# Substitutions in a minibinder against a 2'-5' RNA ligase family protein

The starting design is a 71-residue minibinder modelled against a 2'-5' RNA ligase family protein from Nocardioides, possibly a single domain of it. All structures and binding effects here are computed estimates that no experiment has tested.

Target: MAVVTRMHSIELLPDAAGHDLVRADWTALTDAGLPSLADNTNASNAPHVTVVGAPSITAEHERLAVDLVAPMLPLTARVSGLGVLEGKRGRRALARLVEAPDPFVEAVLRLREAVGDRRYGGWLPHLSASLRLRPEQLGPALDALPDLEDATVTFTVLRRWDPEAGETRDLWSAPAR

Starting design: MSKFTFYFVKRGKNGKRRIFQITYDSETDVATVKNVSSGKTKTFDVKDAKDINEAIRIIVDLLDNGVIDLE

Modelled complex:
């Protein structure tokens, strides 16, 4: 029996326009009868990009994240395509891929190294729409999604997710647009 | 683990979806891109990229600008 390790994370949340962009993806999948992140009814469920995830995140890690990342918020990044990522148990994750500016990526990579998050061979920032599509559902999911034209998203909040406490906590908030 | 493979989907200028399989090797800084429809591949030395995100951006720009053609 595998031990289930809960993943703590530090996340970027978009402003209202970016939130609505990603929620449209969720809604499109749900309306097509497909799994989407809208299925998660937890009050903390929100569109986000994971900056770093690990089995534990300490107060020192949180301070480092604020020191390295918060000065660069609000952050405007390009969203230019979809990624189909390998999920658990043969399922597929579907997400919009984010292209962050080089200085921001450098800051995130330093944080990920300090925390020990080695996933993706670096950092693959993405805004998930679904985490558990079956392979045969990929075609229908791609057909259901809204326009895939390039867009920009502005991130304004750096947030801590603690799955063991079931809580989120804003580490830093930039002024809303 | 030094290699990461995923599928990247983007609309072409004609409005049709293009699907690419991308494999990135962080130890060698090499990325391989395959157009799923044509089967054509190209390998990139992305040693100047800081990580997979920048490597993808470089590859996507080259595809969008027509510098490489996997159709």
């Amino acid at each position: 029996m595998a031990v289930v390790t809960r993943m703590h994370s530090i996340e970027l949340l978009p402003d209202a326009a970016g939130h609505d962009l990603v929620r449209a993806d969720w809604t499109a999948l749900t309306d097509a009868g497909l799994p989407s992140l809208a299925d998660n009814t937890n009050a903390s469920n929100a569109p986000h990009v994971t900056v770093v995830g690990a089995p534990s995140i300490t107060a020192e890690h949180e301070r480092l994240a604020v020191d390295l990342v918060a000065p660069m918020l609000p952050l405007t990044a390009r969203v230019s395509g979809l990624g189909v990522l390998e999920g658990k148990r043969g399922r597929r994750a579907l997400a919009r891929l984010v292209e962050a500016p080089d200085p921001f990526v450098e800051a995130v990579l330093r944080l990920r190294e300090a925390v020990g998050d080695r996933r993706y061979g670096g950092w693959l920032p993405h805004l998930s729409a679904s985490l558990r599509l079956r392979p045969e559902q990929l075609g229908p999911a791609l057909d259901a999604l809204p326009d895939l034209e390039d867009a920009t998203v502005t991130f304004t909040v750096l947030r801590r997710w603690d799955p063991e406490a079931g809580e989120t906590r804003d580490l830093w908030s930039a002024p809303a647009r | 683990m030094s290699k990461f493979t995923f599928y990247f989907v983007k609309r072409g200028k004609n409005g049709k979806r293009r699907i690419f399989q991308i494999t990135y090797d962080s130890e060698t800084d090499v990325a391989t891109v395959k157009n799923v429809s044509s089967g054509k591949t190209k390998t990139f030395d992305v040693k100047d990229a800081k990580d997979i995100n920048e490597a993808i951006r470089i590859i996507v720009d080259l595809l969008d600008n027509g510098v490489i053609d996997l159709e």

The binder lays its first strand alongside a target strand, with Y7 and V9 making backbone hydrogen bonds to the target's V84 and L82. Binder residues F4, F6 and F8 cover a surface that includes the target's L85, L97, Y120 and L124. Around them, the binder's R11, R17, K50 and R57 form salt bridges with the target's D147, D143, E106 and D102, respectively.

Throughout, positions up to 71 belong to the binder and higher numbers to the target. Each mutant is compared with the parent sequence, the best design so far.

## V9A

V9, in the first strand, pairs with the backbone of L82 and packs against L142. The alanine mutant ranks lower and has no reliable placement on the target. Alanine can make the same backbone bond, so the likely costs are its smaller nonpolar surface and weaker preference for strands.

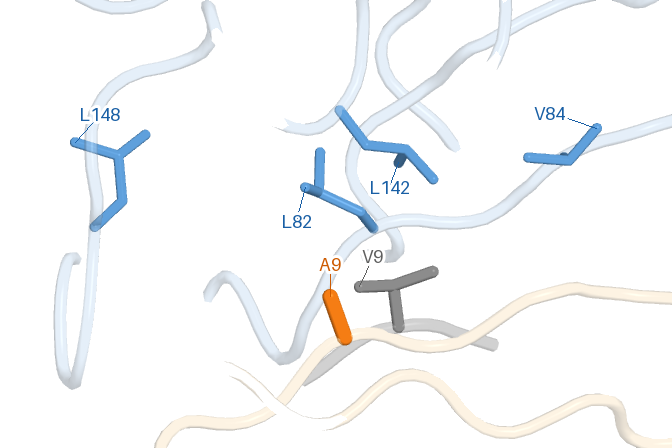
V9A near L82, V84 and L142, with the old side chain in gray, the new one in orange and target residues in blue. Dashes in these pictures mark polar contacts in a single prediction; some don't hold up in repeat predictions, and the text doesn't count them.

## F6Y+V9S

In the same strand, F6 rests on L85 and V9 on L142. Changing both is expected to hurt, and the binding geometry becomes uncertain. Serine, like alanine, removes valine's nonpolar branches, which could be enough to explain the loss. The tyrosine cannot be judged separately.

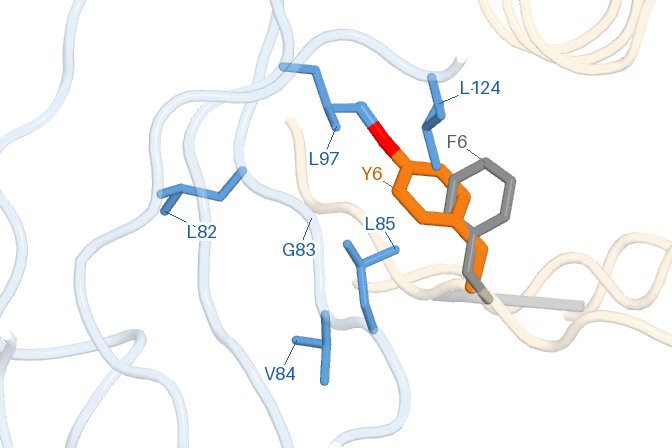
F6Y with the target's V84, L85, L97 and L124.

## Y7L

Y7 hydrogen-bonds to the backbone of V84 and lies against its side chain. With leucine, the modelled interaction gets stronger, and Y7L enters the parent sequence. Both contacts persist, so they do not explain the gain. A compact aliphatic group may simply fit better beside valine.

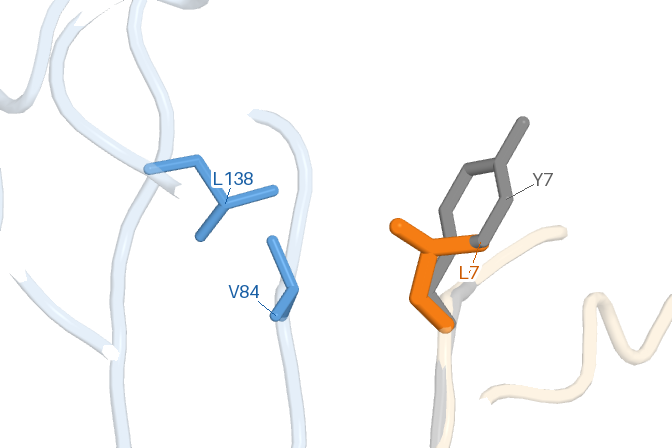
Y7L beside the target's V84 and L138.

## D64N

D64 sits in the binder's helix and has no persistent contact with the target. This mutant is inferior by the score. N64 also makes no lasting contact, while elsewhere R11 loses its salt bridge to D147. Any effect of removing the charge appears to be indirect.

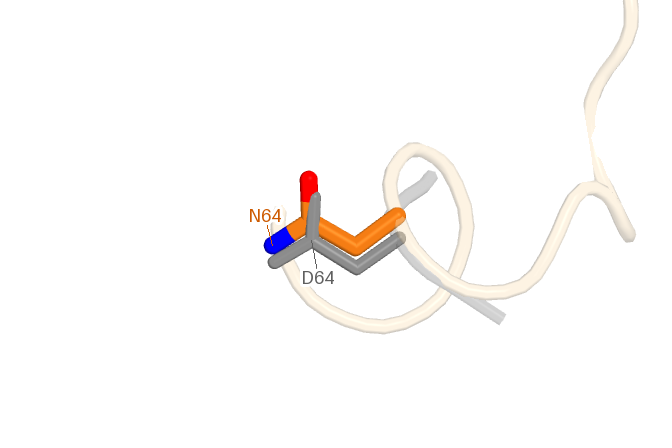
D64N, with no target residue near enough to draw.

## I19R

I19, in the second strand, just grazes L142. The arginine mutant ranks higher and becomes the parent sequence. R19 only brushes G139 and L142; elsewhere, F8 gains packing on S80 and R17 loses its bridge to D143. A positive charge may suit this acidic neighborhood, but no direct contact accounts for the improvement.

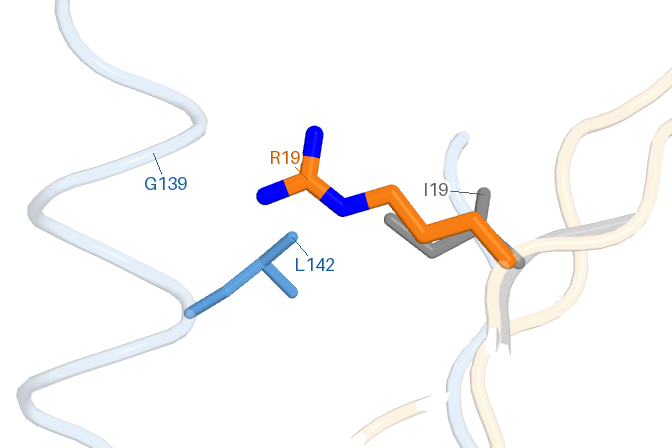
I19R near the target's G139 and L142.

## K10W+D61R

K10, in the first strand, hydrogen-bonds to the backbone of S80 and forms a salt bridge with D150, but lies near the positive R78. D61, in the helix, lies near the negative E99. The pair is predicted to stabilize the complex greatly, and both substitutions are kept.

W10 lightly touches S80 and G81, and R61 makes no lasting contact. F8 gains packing on L82, while N53 loses it on P125. Relief of like-charge repulsion at both sites is a plausible reason, though neither substitution can be credited alone.

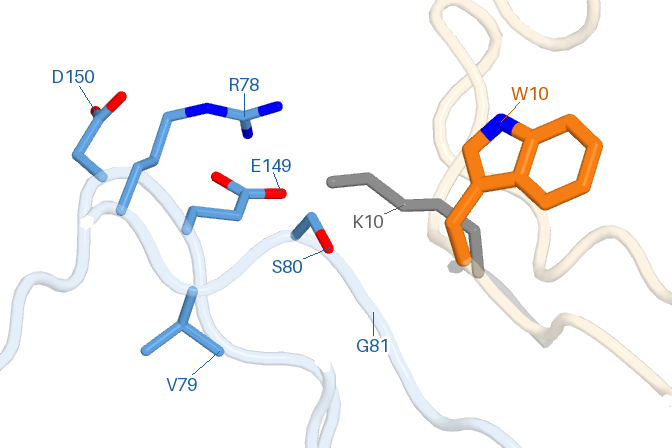
K10W among the target's R78, S80, G81 and D150.

## F4I+K50L

F4, in the first strand, packs against L85, Y120 and L124, and the loop residue K50 forms a salt bridge with E106. The double mutant ranks lower. Of the ring's partners, I4 keeps only Y120, although F6 now reaches L124. L50 trades the bridge for packing on D102, V105, E106 and L109. Either the reduced coverage at position 4 or a nonpolar group against acidic residues could be responsible.

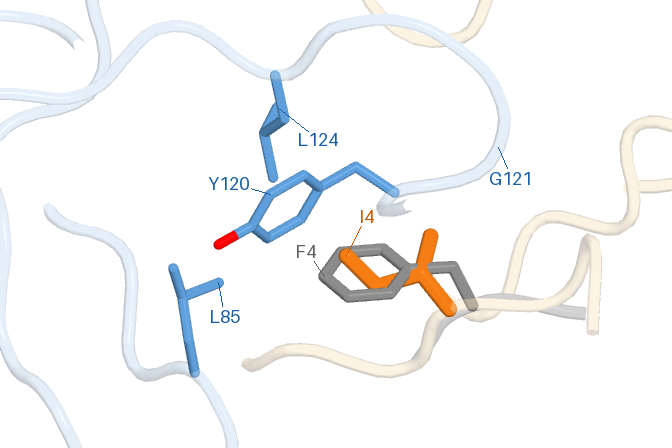
F4I with the target's L85, Y120 and L124.

## F6Y+I52V

F6 now packs on both L85 and L97, while I52, in the helix, skims Y120, W123 and L124. The modelled interaction gets much weaker, and no dependable binding arrangement emerges. A hydroxyl may be costly among leucines, and the smaller valine may loosen packing. F6Y again comes with a second substitution, so its share is unknown.

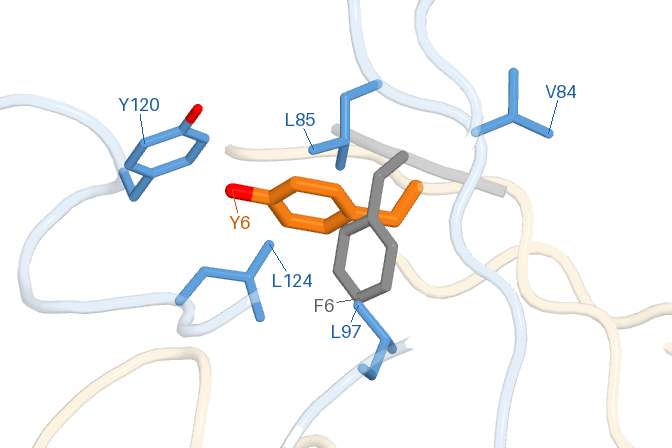
F6Y near the target's L85, L97 and L124.

## N53L

N53, in the helix, hydrogen-bonds to the backbone of W123. Leucine is far inferior by the score. It packs on E99 and P125, and F8 loses contact with S80. Leucine's side chain cannot hydrogen-bond, so it probably covers polar backbone groups without offering them a partner.

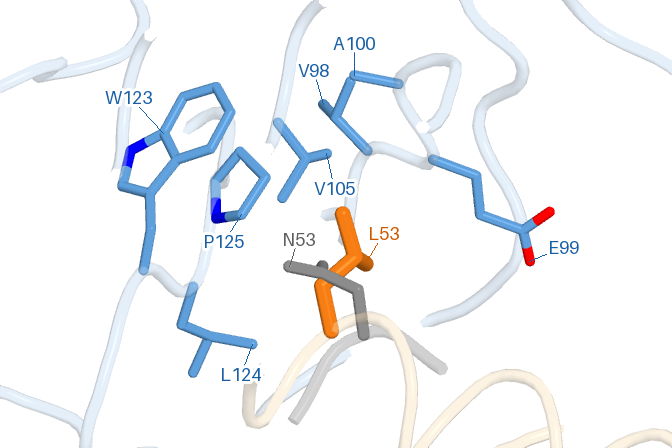
N53L amid the target's E99, W123 and P125.

## D64N in the current parent sequence

The parent sequence has gained I19R, K10W and D61R since D64N was last tried, and D64 still has no lasting target contact. The substitution is predicted to destabilize the complex severely.

N64 now hydrogen-bonds to R78, S80 and E99, but the whole binder shifts. F4 leaves L85, Y120 and L124, while F6 picks up G83 and L124, and R11 reaches L148. The new bonds apparently cannot repay the lost packing. In both backgrounds, the aspartate seems to help position the binder indirectly.

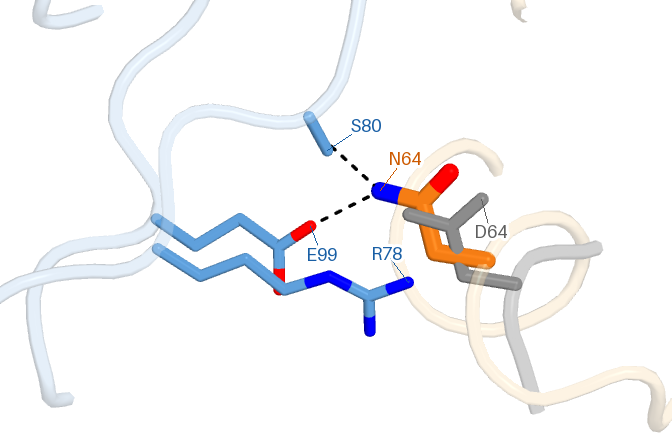
D64N with the target's R78, S80 and E99, the old binder overlaid on the new pose.

## L7F+F8S

L7 pairs with V84, and its neighbor F8 lies across S80, G81, L82 and L97. This mutant ranks far lower and has no trustworthy docked position. Serine removes a broad ring from the middle of the interface, a likely cost. Phenylalanine may also give back what leucine gained over tyrosine, but the effects are not separated.

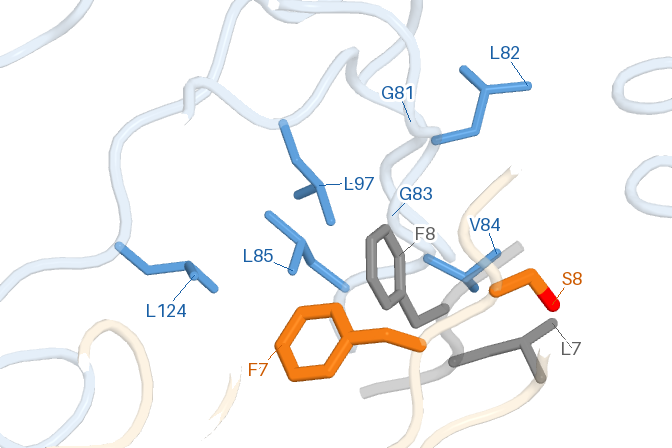
L7F+F8S along the target's G81, L82, V84 and L97.

## F8Y+R11K

F8 covers that same patch, while R11, farther along the strand, packs against D147 and E149 and forms salt bridges with both. These substitutions are expected to help, and both join the parent sequence.

Y8 keeps the packing on G81, L82 and L97 and adds hydrogen bonds to S80 and the backbone of G81. K11 touches both acids but bridges only to E149. The tyrosine hydroxyl finding polar partners is an attractive explanation, although the lysine may contribute.

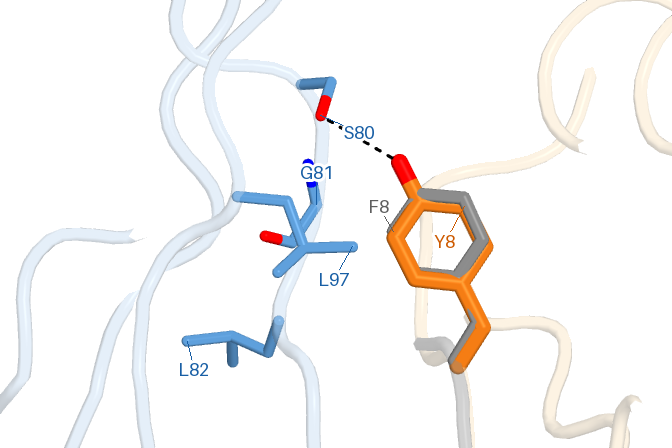
F8Y with the target's S80, G81, L82 and L97.

## F4S+R17E

F4 covers L85, Y120 and L124. R17, in the second strand, now hydrogen-bonds to the backbones of L142 and L145 and forms a salt bridge with D147. Replacing both is expected to hurt badly, and the binder's placement becomes unreliable. Serine gives up the ring's packing, and glutamate points a negative charge toward D147. Either could be damaging.

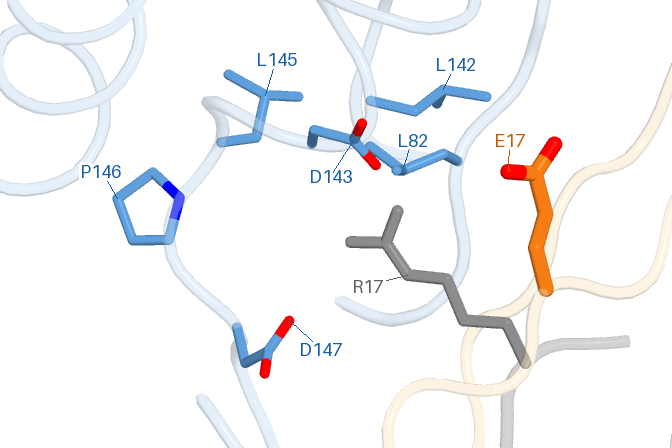
R17E near the target's L142, D143, L145 and D147.

## I52Y

I52 makes only glancing contact with Y120, W123 and L124. The tyrosine mutant ranks far lower. Y52 merely brushes G121, and the binder moves: F4 loses its patch while F6 gains G83, L97 and L124. Isoleucine may provide a close fit that holds the helix and strand in place, which would be consistent with the result for F6Y+I52V.

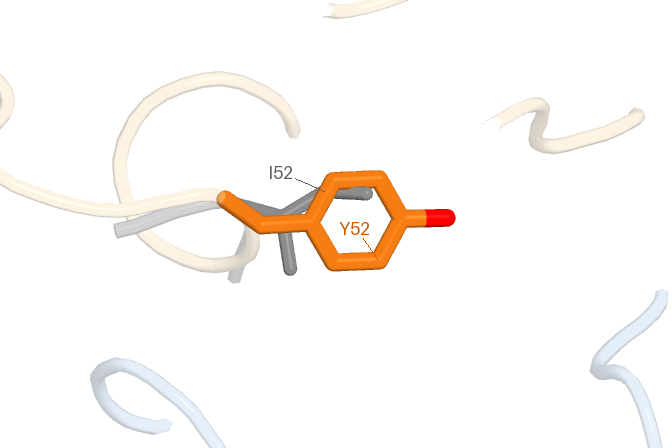
I52Y, with the old binder overlaid on the new pose and no target residue near enough to draw.

## F4K

Here F4, which rests on L85, Y120 and L124, is changed alone. The modelled interaction gets weaker. K4 finds no stable contact, and the binder slides, with F6 gaining G83, V84 and L97. Y8 loses its bond to S80, and the loop residues S26 and D51 leave G121 and L109. Together with the isoleucine and serine mutants, this suggests that a large nonpolar ring anchors this end of the strand.

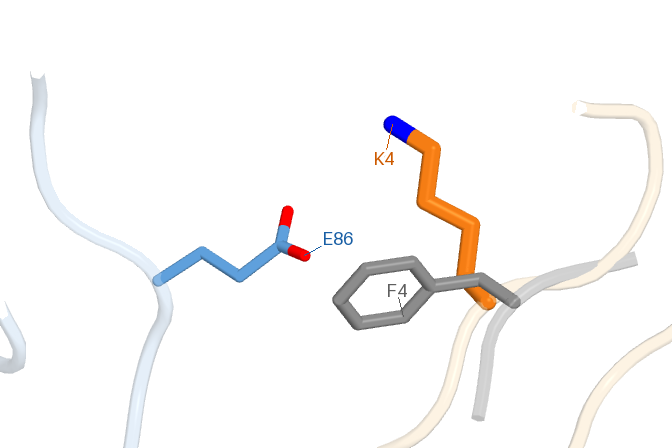
F4K with the target's E86, the old binder overlaid on the new pose.

## R17Y

R17 engages D147 and the backbones of L142 and L145. Tyrosine is predicted to destabilize the complex substantially. Y17 only grazes D147, and N53 loses its bond to W123, although K50 gains salt bridges to D102 and E106. Arginine combines positive charge with several hydrogen-bond donors, which probably explains why neither tyrosine nor glutamate appears able to replace it.

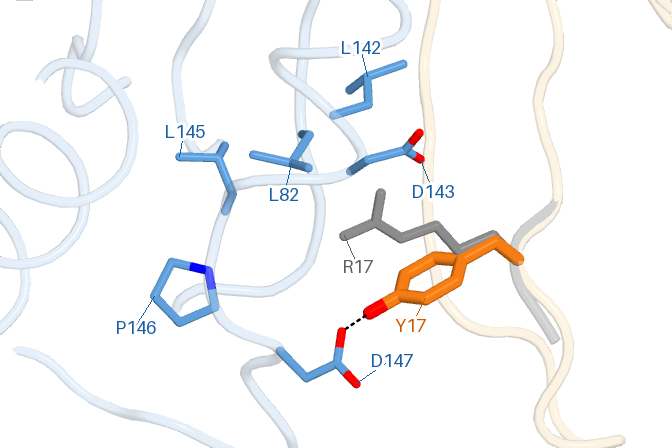
R17Y beside the target's L142, L145 and D147.

## K50E+N53H

K50 has no persistent contact in this parent sequence, and N53 bonds to the backbone of W123. The mutant ranks about level, so the parent sequence stays. E50 makes no lasting contact either. H53 packs on E99, V105 and P125 and hydrogen-bonds to the backbone of A100, while I52 gains packing on Y120 and G122. Unlike leucine, histidine supplies a replacement backbone bond, which may be why it is tolerated in this pair.

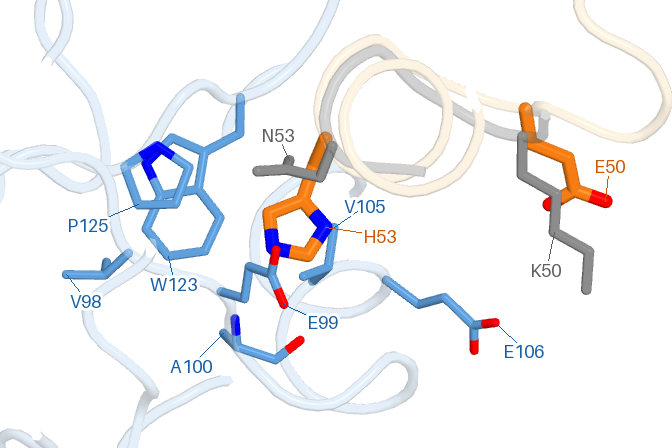
K50E+N53H with the target's E99, A100, V105, E106 and P125.

## R57N

R57, in the helix, packs on E99 and forms a salt bridge with D102. Asparagine is markedly inferior by the score. N57 still touches E99, but the bridge is gone. Y8 also loses its contacts with S80 and L82, and K11 its packing on E149. New bridges from K11 to D147 and K50 to E106 do not compensate, suggesting that arginine's reach and charge steady the wider interface.

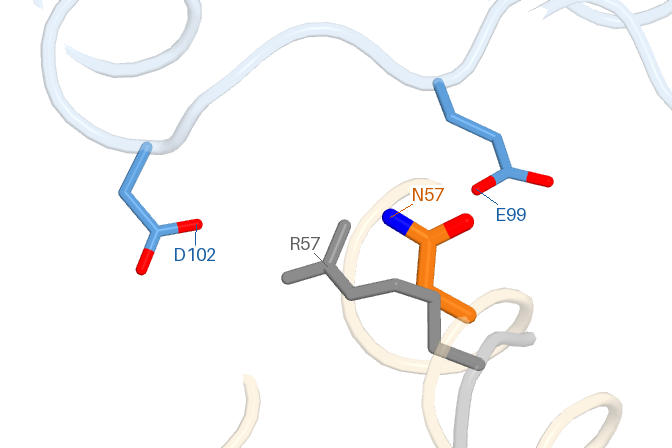
R57N near the target's E99 and D102.

## The final design

The best design is the parent sequence established by F8Y+R11K. It carries Y7L, F8Y, K10W, R11K, I19R and D61R, ranks far higher than the start, and has a confidently predicted interface.

Final design: MSKFTFLYVWKGKNGKRRRFQITYDSETDVATVKNVSSGKTKTFDVKDAKDINEAIRIIVRLLDNGVIDLE

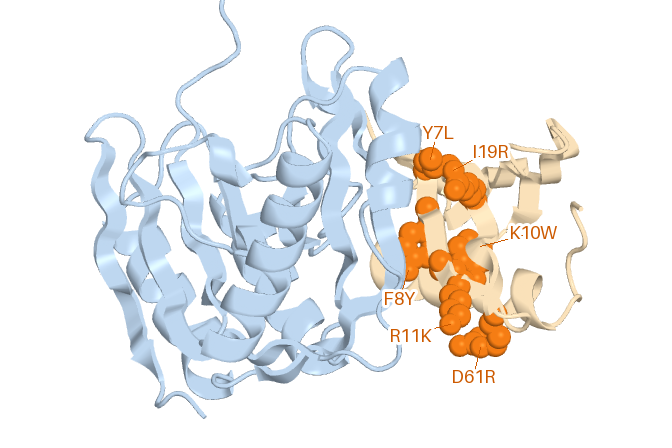
The final complex, with the target in pale blue, the binder in pale orange and side chains that differ from the start as orange spheres.

## What this target wants from a binder

The predictions favor a strand that pairs with the target's L82 and V84 and covers the neighboring nonpolar surface. On the binder, that means phenylalanine at 4 for L85, Y120 and L124, leucine at 7 against V84, and valine at 9 against L142. Phenylalanine at 6 and an aromatic ring at 8 are also favored, with tyrosine at 8 able to bond to S80 and G81, though these positions were only changed in pairs.

Around this strand, the models favor long positive side chains facing the target's acids: R17 at D147 and the nearby backbone, R57 at D102, and lysine or arginine at 11 near E149. Position 53 seems to need a side chain that can hydrogen-bond to target backbone. I52, D64 and R19 are preferred despite making little direct contact.

The predictions argue against shrinking the nonpolar anchors, placing like charges near the target's R78 and E99, and trading hydrogen bonds at 17 or 53 for bulk. They also disfavor substitutions that pull F4 off its patch, even when new contacts form elsewhere.